Mutants of a minibinder against an acyl-CoA thioesterase

The target is an acyl-CoA thioesterase from Alphaproteobacteria.

Target sequence: MFQHCDPAGIVFYPRYVEMFNAVVERWFEQGLELSFAELVMERGKGVPTAHLEVAFKAPSRLGEVLDLSLVVTKLGASSVTCAIEARCGDEMRIGGTVTLVHIDGARMKSEPWPGDLRTKIENYLI

Starting binder sequence: MSEDDVSARIDPSRVRAWEALLRTFGGRVDEDGRLSVDFAKAPSEELREEAFRMQMALQLEREAAQ

Here is the predicted structure of the unmutated complex.
Amino acid sequence: MFQHCDPAGIVFYPRYVEMFNAVVERWFEQGLELSFAELVMERGKGVPTAHLEVAFKAPSRLGEVLDLSLVVTKLGASSVTCAIEARCGDEMRIGGTVTLVHIDGARMKSEPWPGDLRTKIENYLI
Amino acid sequence: MSEDDVSARIDPSRVRAWEALLRTFGGRVDEDGRLSVDFAKAPSEELREEAFRMQMALQLEREAAQ
């Protein structure tokens, strides 16, 4: 049957994981000025998620508009950890962290951030 | 405020890809409403690389509509 409203919120949690992914993608494109497509197609690199943590603080209804924010909480040689919050108005609904790893696509191995990109990421470190 | 409305543009096929990744790595929400998945600590190197390849394919598929 149709799932027009999910009071448990938990049944649709992959949707919220994709929302976190989309926020990170937007951050790269607009904040770091390097789209995922450019990273993969032109540089031959990737930033897959190595570790993901999400806490569902309060139920969200299907179709609600959530305001997402992202800050960097840890920056390693080849990785970055972001804290992401999703709020409906002033109410925090979802909080979590995403750790990305910078990898070479041909080798599938981690590599250090290029210096110019690392400098831009540092602007978001708290 | 434009892109704080990310939920309005969620592609169902990307949600299904994440569902598959989460299922493979035992990612489910526990009794306290928490989810934790470590894709880097896969049972095998092959599975870790597959998870990373799937994610990178999604990164490429976000190629602009233009």

All structures and binding effects here come from computation, and none has been measured.

Mutant 1. The binder mutations p.Leu22Tyr and p.Gln59Leu are predicted to make it bind far worse. In helix 2, Leu22 lies against target Tyr13, Pro14 and Val17. The larger tyrosine keeps only Val17 of these, reaching instead to target Leu52 and hydrogen bonding to target Asn21. In helix 3, Leu59 still meets target Phe36 but has no amide to bond with the backbone of target Val47. Either disruption could matter. The starting design remains the parent sequence.

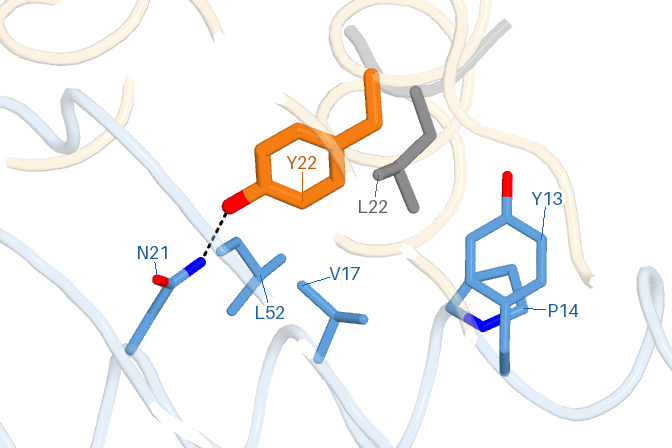
Binder p.Leu22Tyr with target Tyr13, Pro14, Val17, Asn21 and Leu52, the old side chain in gray, the new one in orange and target residues in blue. Here and below, any dashes link polar atoms that lie close in one sampled model; a bond that most other predictions lack is treated as absent in the text.

Mutant 2. The binder with p.Val37Gly and p.Gln55Asn is expected to bind far less avidly than the parent sequence. In the parent, Val37 in strand 2 pairs its backbone with target Leu52, while Gln55 in helix 3 hydrogen bonds to the backbone of target Thr49. The mutant cannot be placed reliably, so its contacts are unknown. Glycine may loosen the strand, and the shorter asparagine may cover target Pro48 and Thr49 less well.

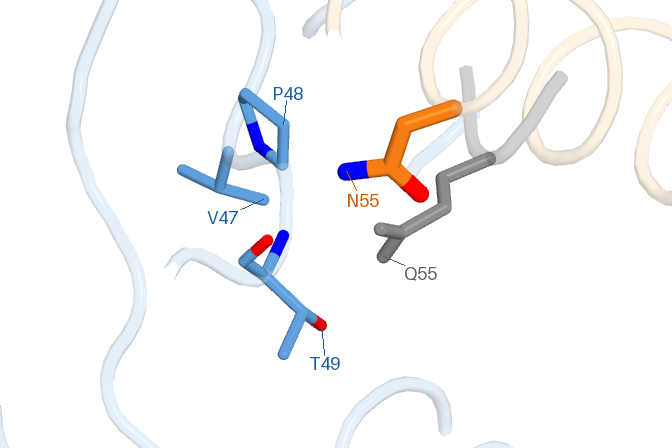
Binder p.Gln55Asn beside target Val47, Pro48 and Thr49.

Mutant 3. The computed binding call for p.Leu22Lys with p.Arg48Phe is a large loss. Phenylalanine removes a helix 3 charge that sits close to the like charge of target Lys109, which in principle is helpful. Lysine, however, brings a charge to the nonpolar patch of target Tyr13, Pro14 and Val17. Burying it is a plausible cost, though no dependable model of the complex emerges to support this.

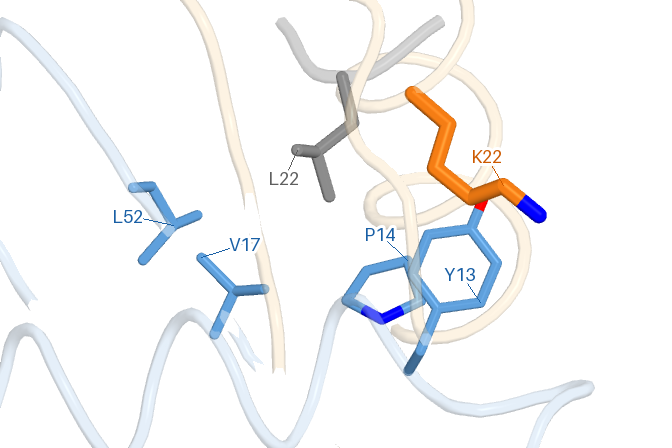
Binder p.Leu22Lys, laid onto the earlier design's pose, with target Tyr13, Pro14, Val17 and Leu52.

Mutant 4. Combining p.Glu3Lys, p.Ser7Gly, p.Arg34Ala and p.Val37Gly yields a binder predicted to grip the target far less firmly than the parent sequence. In helix 1, neither Lys3 nor Gly7 holds a lasting contact, whereas Ser7 rests on target Met19. In strand 2, Ala34 only grazes target Ala55, where arginine packs. Gly37 keeps its backbone bonds to target His51 and Leu52, so thinner packing and the flexibility of glycine are likelier explanations than broken pairing.

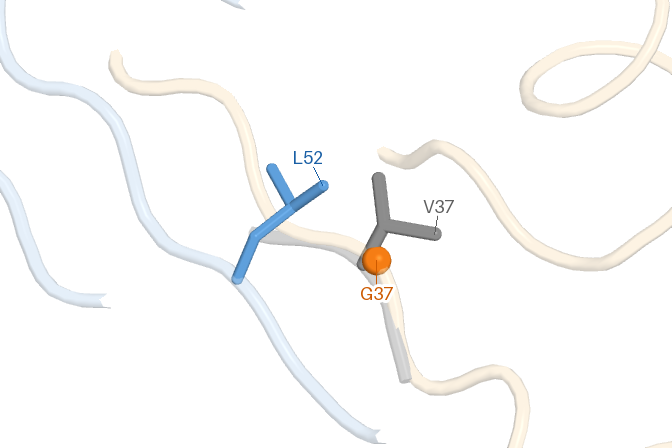
Binder p.Val37Gly opposite target Leu52.

Mutant 5. Once p.Asp4Asn and p.Ser7Leu are in the sequence, predicted affinity is higher. Both lie in helix 1. Asp4 only brushes target Arg26, while the neutral Asn4 settles against target Val65. Leu7 keeps the contact with target Met19 and adds target Leu66, nonpolar partners that probably suit leucine better than a small polar serine. Both mutations enter the parent sequence.

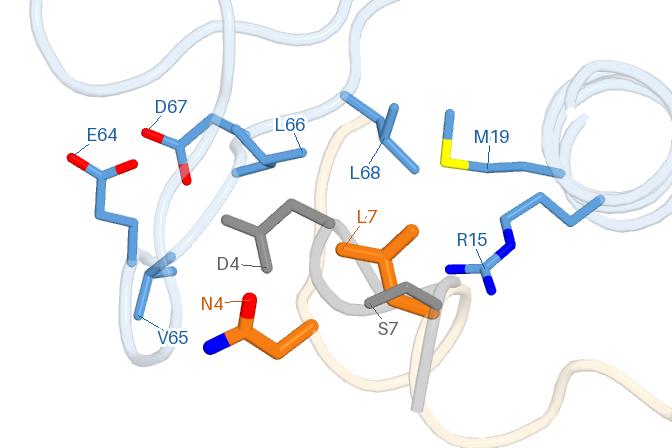
Binder p.Ser7Leu and p.Asp4Asn with target Arg15, Met19 and Glu64 through Leu68.

Mutant 6. Together, p.Val6Ile and p.Gln55Ser make the modelled binding worse. Ile6 in helix 1 stays on target Leu68 and adds target Met19. Ser55 keeps the backbone bond to target Thr49 and also bonds to its side chain, but no longer packs against it. Elsewhere, binder Val37 loses its bond to target His51. The new contacts may not repay those given up, and the parent sequence stands.

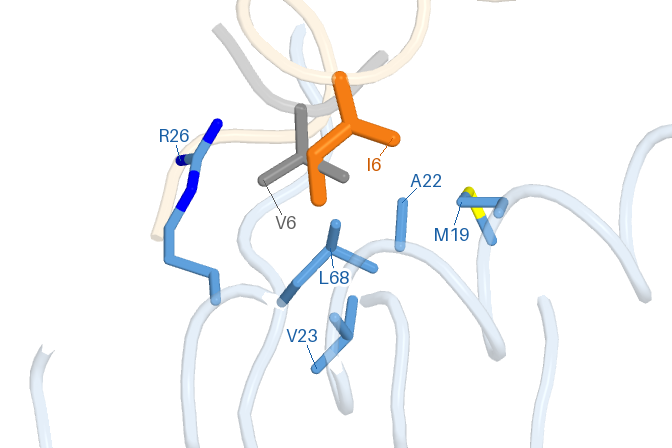
Binder p.Val6Ile among target Met19, Ala22, Val23, Arg26 and Leu68.

Mutant 7. The binder with p.Ser2Tyr and p.Trp18Arg is predicted to bind far less avidly than the parent sequence. Ser2, in the N-terminal loop, has no regular partner. Trp18 in helix 2 spreads over target Val17, Glu18 and Asn21 and hydrogen bonds to that glutamate. Arginine could pair with the acid but probably cannot replace the broad indole ring. This is an inference from the parent, since the mutant's binding mode is unresolved.

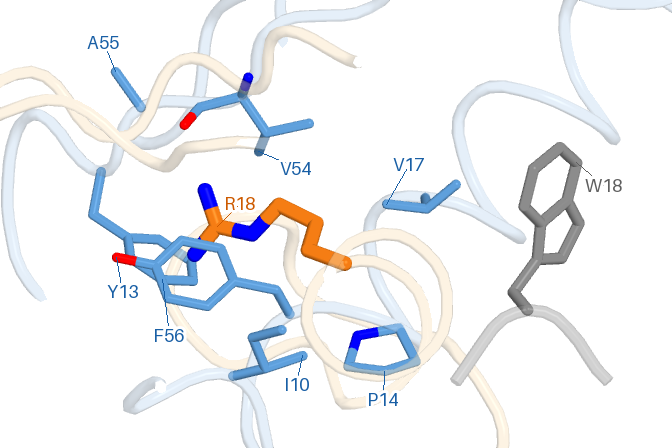
Binder p.Trp18Arg, laid onto the earlier design's pose, with target residues including Tyr13, Pro14, Val17 and Val54.

Mutant 8. The predicted binding call for p.Asn4Asp with p.Arg34Val is essentially no change. Asp4 lets go of target Val65. Val34, a good strand former, keeps the contact with target Ala55 and removes a positive charge near target Lys57. Either both effects are small or they cancel. Neither mutation is retained.

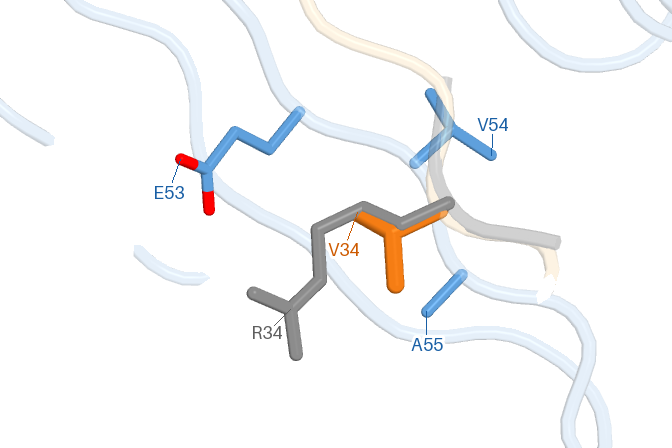
Binder p.Arg34Val alongside target Glu53, Val54 and Ala55.

Mutant 9. Pairing p.Val15Ser with p.Gln55Ile yields a binder expected to grip more firmly than the parent sequence. Ile55 gives up the backbone bond to target Thr49 but still covers target Pro48 and Thr49, suggesting that nonpolar bulk serves well here. In helix 2, Ser15 only skims target Pro14, whereas valine packs against target Pro14, Arg15 and Glu18, so the contacts at that position do not explain a gain. Both mutations are carried forward.

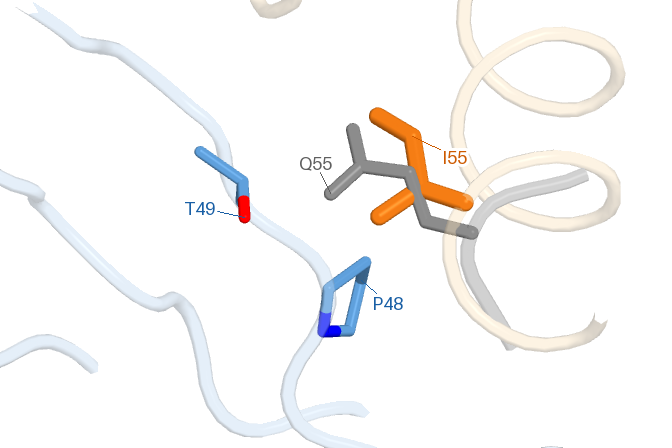
Binder p.Gln55Ile with target Pro48 and Thr49.

Mutant 10. With p.Ser2Asn, p.Glu3Ala, p.Arg14Phe and p.Ser15Val in the sequence, computed affinity is higher. Asn2 remains marginal, but Ala3 adds a backbone pairing with target Leu66 and packing against target Leu68. Binder Met1 now meets target Val23 and pairs with the backbone of target Leu68. In helix 2, Phe14 stays on target Glu18 without arginine's salt bridge, and the restored Val15 regains target Pro14 and Arg15. A better anchored N-terminus may contribute, though no single mutation is isolated. All four join the parent sequence.

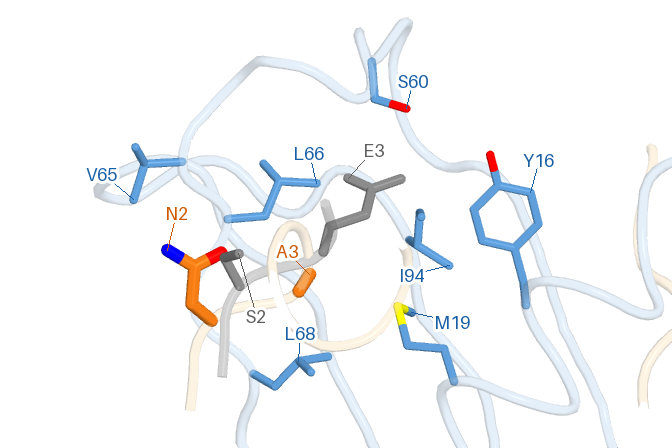
Binder p.Glu3Ala and p.Ser2Asn with target residues including Met19, Val65, Leu66 and Leu68.

Mutant 11. On this parent sequence, p.Asn4Asp and p.Arg34Val leave predicted binding about the same. Asp4 forfeits asparagine's hydrogen bonds to the backbone of target Glu64 and Leu66. Val34 holds target Ala55 but drops target Glu53. The pair is thus neutral in two backgrounds, which suggests that these lost contacts are peripheral. It is not adopted.

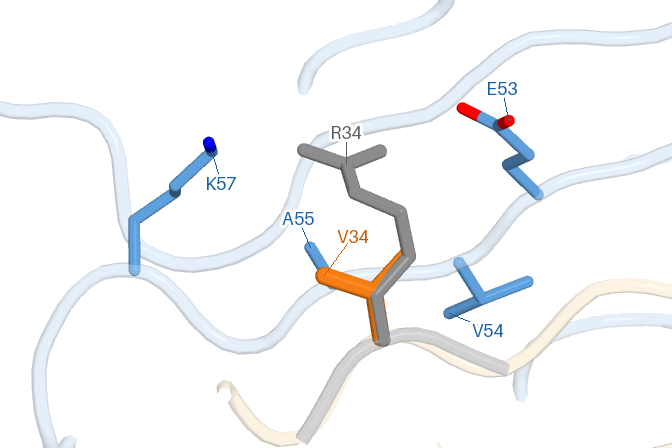
Binder p.Arg34Val with target Glu53, Val54, Ala55 and Lys57.

Mutant 12. The binder with p.Asn2Ile and p.Glu49Leu is expected to bind less avidly than the parent sequence. Ile2 loses even asparagine's light touch on the target, and neighboring binder Met1 comes away from target Val23 and Leu68, backbone bond included. In helix 3, Leu49 makes less contact with target Met108 than glutamate does. Added hydrophobicity buys no packing at either position, and release of the N-terminus may be part of the cost.

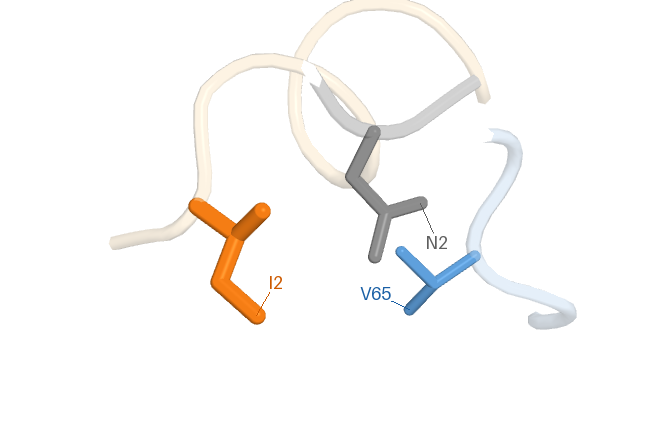
Binder p.Asn2Ile near target Val65, with the old binder laid onto the new pose.

Mutant 13. The modelled binding call for p.Phe39Trp with p.Gln59Glu is a large loss. Phe39, in the loop after strand 2, rests on target Ala50 and pairs with its backbone, an arrangement that tryptophan might crowd. Gln59 bonds to the backbone of target Val47, and glutamate would add a charge while removing the amide donor. The mutant's position on the target is too uncertain to check either idea.

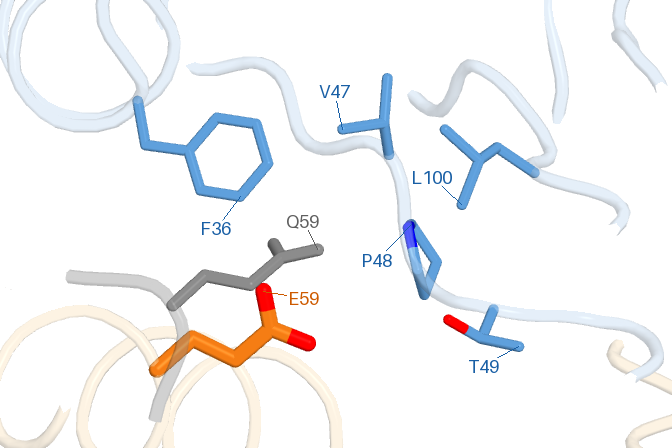
Binder p.Gln59Glu with target Phe36, Val47, Pro48, Thr49 and Leu100.

Mutant 14. Introducing p.Asp38Glu and p.Leu60Ile yields a binder predicted to grip about as firmly as the parent sequence. Glu38 in strand 2 meets target His51 as aspartate does. Ile60 in helix 3 covers the same target Phe36, Ala37 and Val40 as leucine. Both swaps preserve chemistry and partners, which probably explains the tolerance. The parent sequence is unchanged.

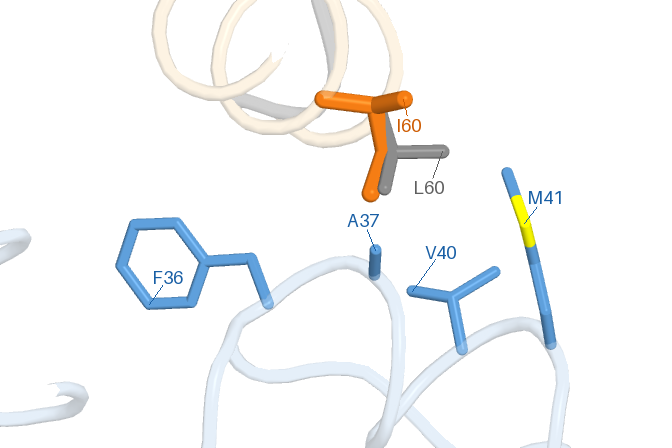
Binder p.Leu60Ile with target Phe36, Ala37, Val40 and Met41.

Mutant 15. Once p.Arg23Glu, p.Glu45Asp, p.Arg53Gly and p.Leu60Lys are in place, predicted affinity is lower. The charge reversal at binder position 23 removes a salt bridge to target Asp6. In helix 3, the shorter Asp45 no longer bridges to target Lys109, Gly53 scarcely reaches target Met108, and Lys60 leaves the nonpolar patch of target Phe36, Ala37 and Val40. Every mutation gives up an interaction, so the cost cannot be assigned to one.

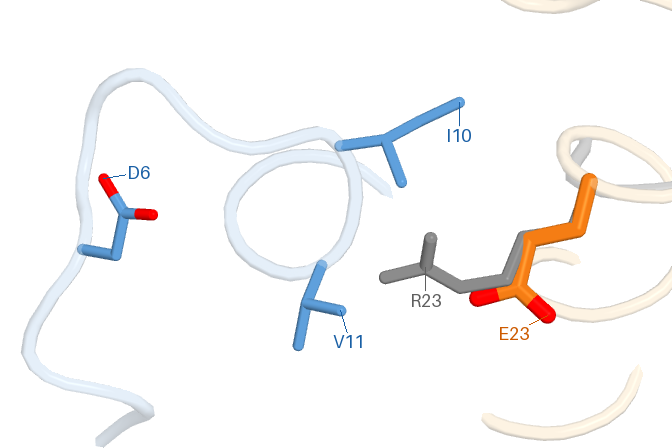
Binder p.Arg23Glu with target Asp6, Ile10 and Val11.

Mutant 16. The mutations p.Trp18Arg and p.Arg48Ile make the computed binding far worse. In the parent sequence, Trp18 contacts target Val17, Glu18, Asn21 and Leu52. Arg48, despite lying near target Lys109, bonds to the backbone of target Met108, which an isoleucine side chain cannot do. No trustworthy bound structure results. Arg18 is shared with mutant 7, which strengthens the suspicion that the indole matters without proving it.

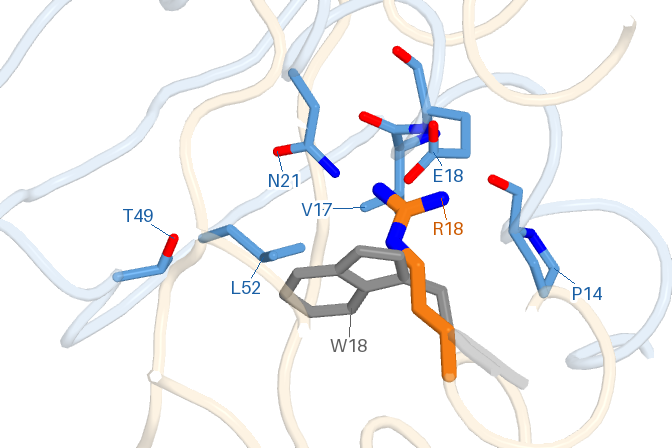
Binder p.Trp18Arg, laid onto the earlier design's pose, with target residues including Val17, Glu18, Asn21 and Leu52.

Mutant 17. The binder with p.Phe14Arg, p.Leu22Ala, p.Arg34Phe and p.Arg62Leu is predicted to bind far less avidly than the parent sequence. Only the parent's contacts offer clues, as the mutant finds no convincing placement. Alanine is probably too small to replace Leu22 against target Ile10 and Pro14. Leucine cannot reproduce the salt bridge from Arg62 in helix 3 to target Glu18. The changes at binder positions 14 and 34, which face target Glu18 and Ala55 respectively, may also contribute.

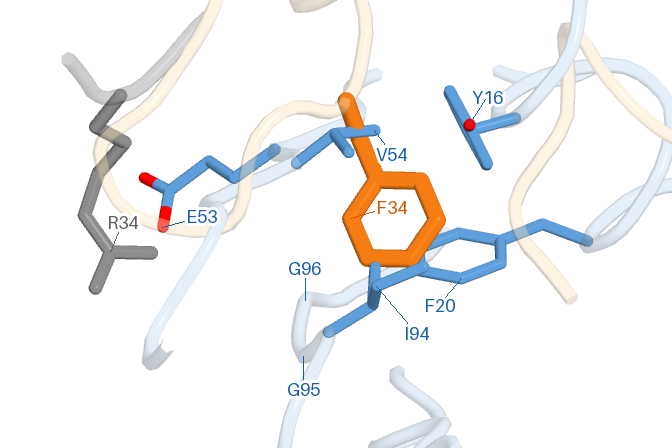
Binder p.Arg34Phe, laid onto the earlier design's pose, with target residues including Tyr16, Phe20, Glu53 and Val54.

Mutant 18. The predicted binding call for p.Asn2Ser, p.Asn4Asp, p.Val6Ile and p.Phe14Arg is a loss. Ser2 touches as lightly as asparagine, Asp4 drops the bonds to the backbone of target Glu64 and Leu66, and Ile6 trades target Leu68 for Ala22. Arg14 recovers its salt bridge to target Glu18, but that does not carry the set. Ile6 also appears in mutant 6, making it a suspect, although it is never tested alone.

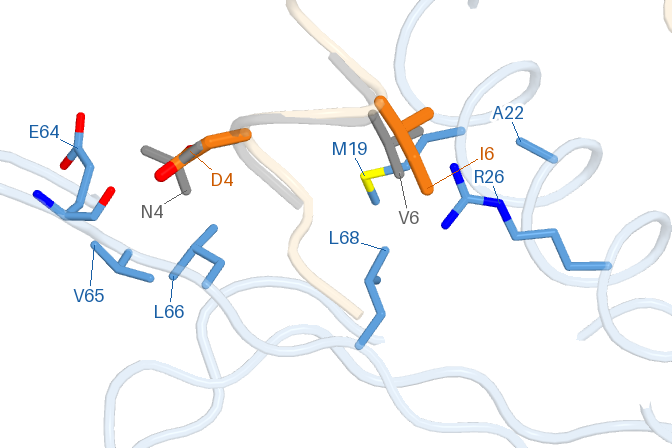
Binder p.Val6Ile and p.Asn4Asp with target residues including Met19, Ala22, Glu64, Leu66 and Leu68.

The best design overall is mutant 10, which has a confidently modelled interface and is predicted to bind far better than the start. It carries p.Ser2Asn, p.Glu3Ala, p.Asp4Asn, p.Ser7Leu, p.Arg14Phe and p.Gln55Ile, with position 15 back at its original valine.

Final binder sequence: MNANDVLARIDPSFVRAWEALLRTFGGRVDEDGRLSVDFAKAPSEELREEAFRMIMALQLEREAAQ

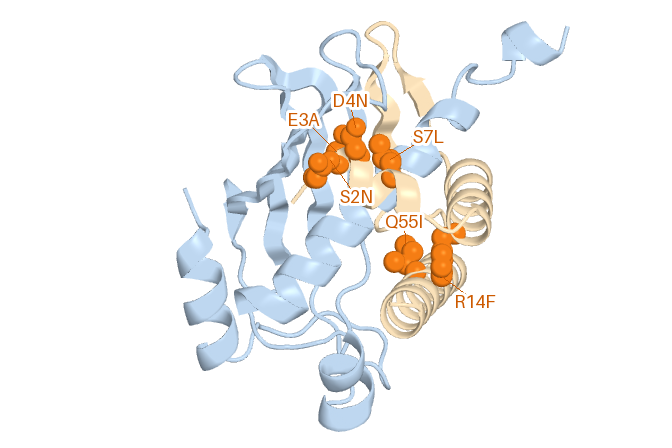
The whole final complex, with the target in pale blue, the binder in pale orange and side chains that differ from the start as orange spheres.

The predictions favor a binder that combines backbone pairing with well-fitted nonpolar side chains, though each positional preference is inferred from mutations made in groups. Binder Leu35, Val37 and Phe39 pair with target Val54, Leu52 and Ala50. Binder Met1 and a small Ala3 pair with target Leu68 and Leu66, while binder Val6 and Leu7 cover target Met19. In helix 2, the favored side chains are tryptophan at 18, over target Val17 and Glu18, and leucine at 22, against target Ile10 and Pro14.

In helix 3, the models favor a nonpolar isoleucine at 55 on target Pro48 and Thr49, a neutral amide at 59 for the backbone of target Val47, and leucine or isoleucine at 60 by target Phe36. Binder Phe52 and Met56 also sit on target Pro48 but are never varied. Binder Arg23, Glu45 and Arg62 supply complementary charges for target Asp6, Lys109 and Glu18, while binder positions 4, 34 and 38 appear more forgiving.

The predictions disfavor mutants that put a charge at binder position 18, 22, 59 or 60, resize Leu22 or Phe39, shorten residue 55, place glycine in the pairing strand, or let the N-terminus come away from the target.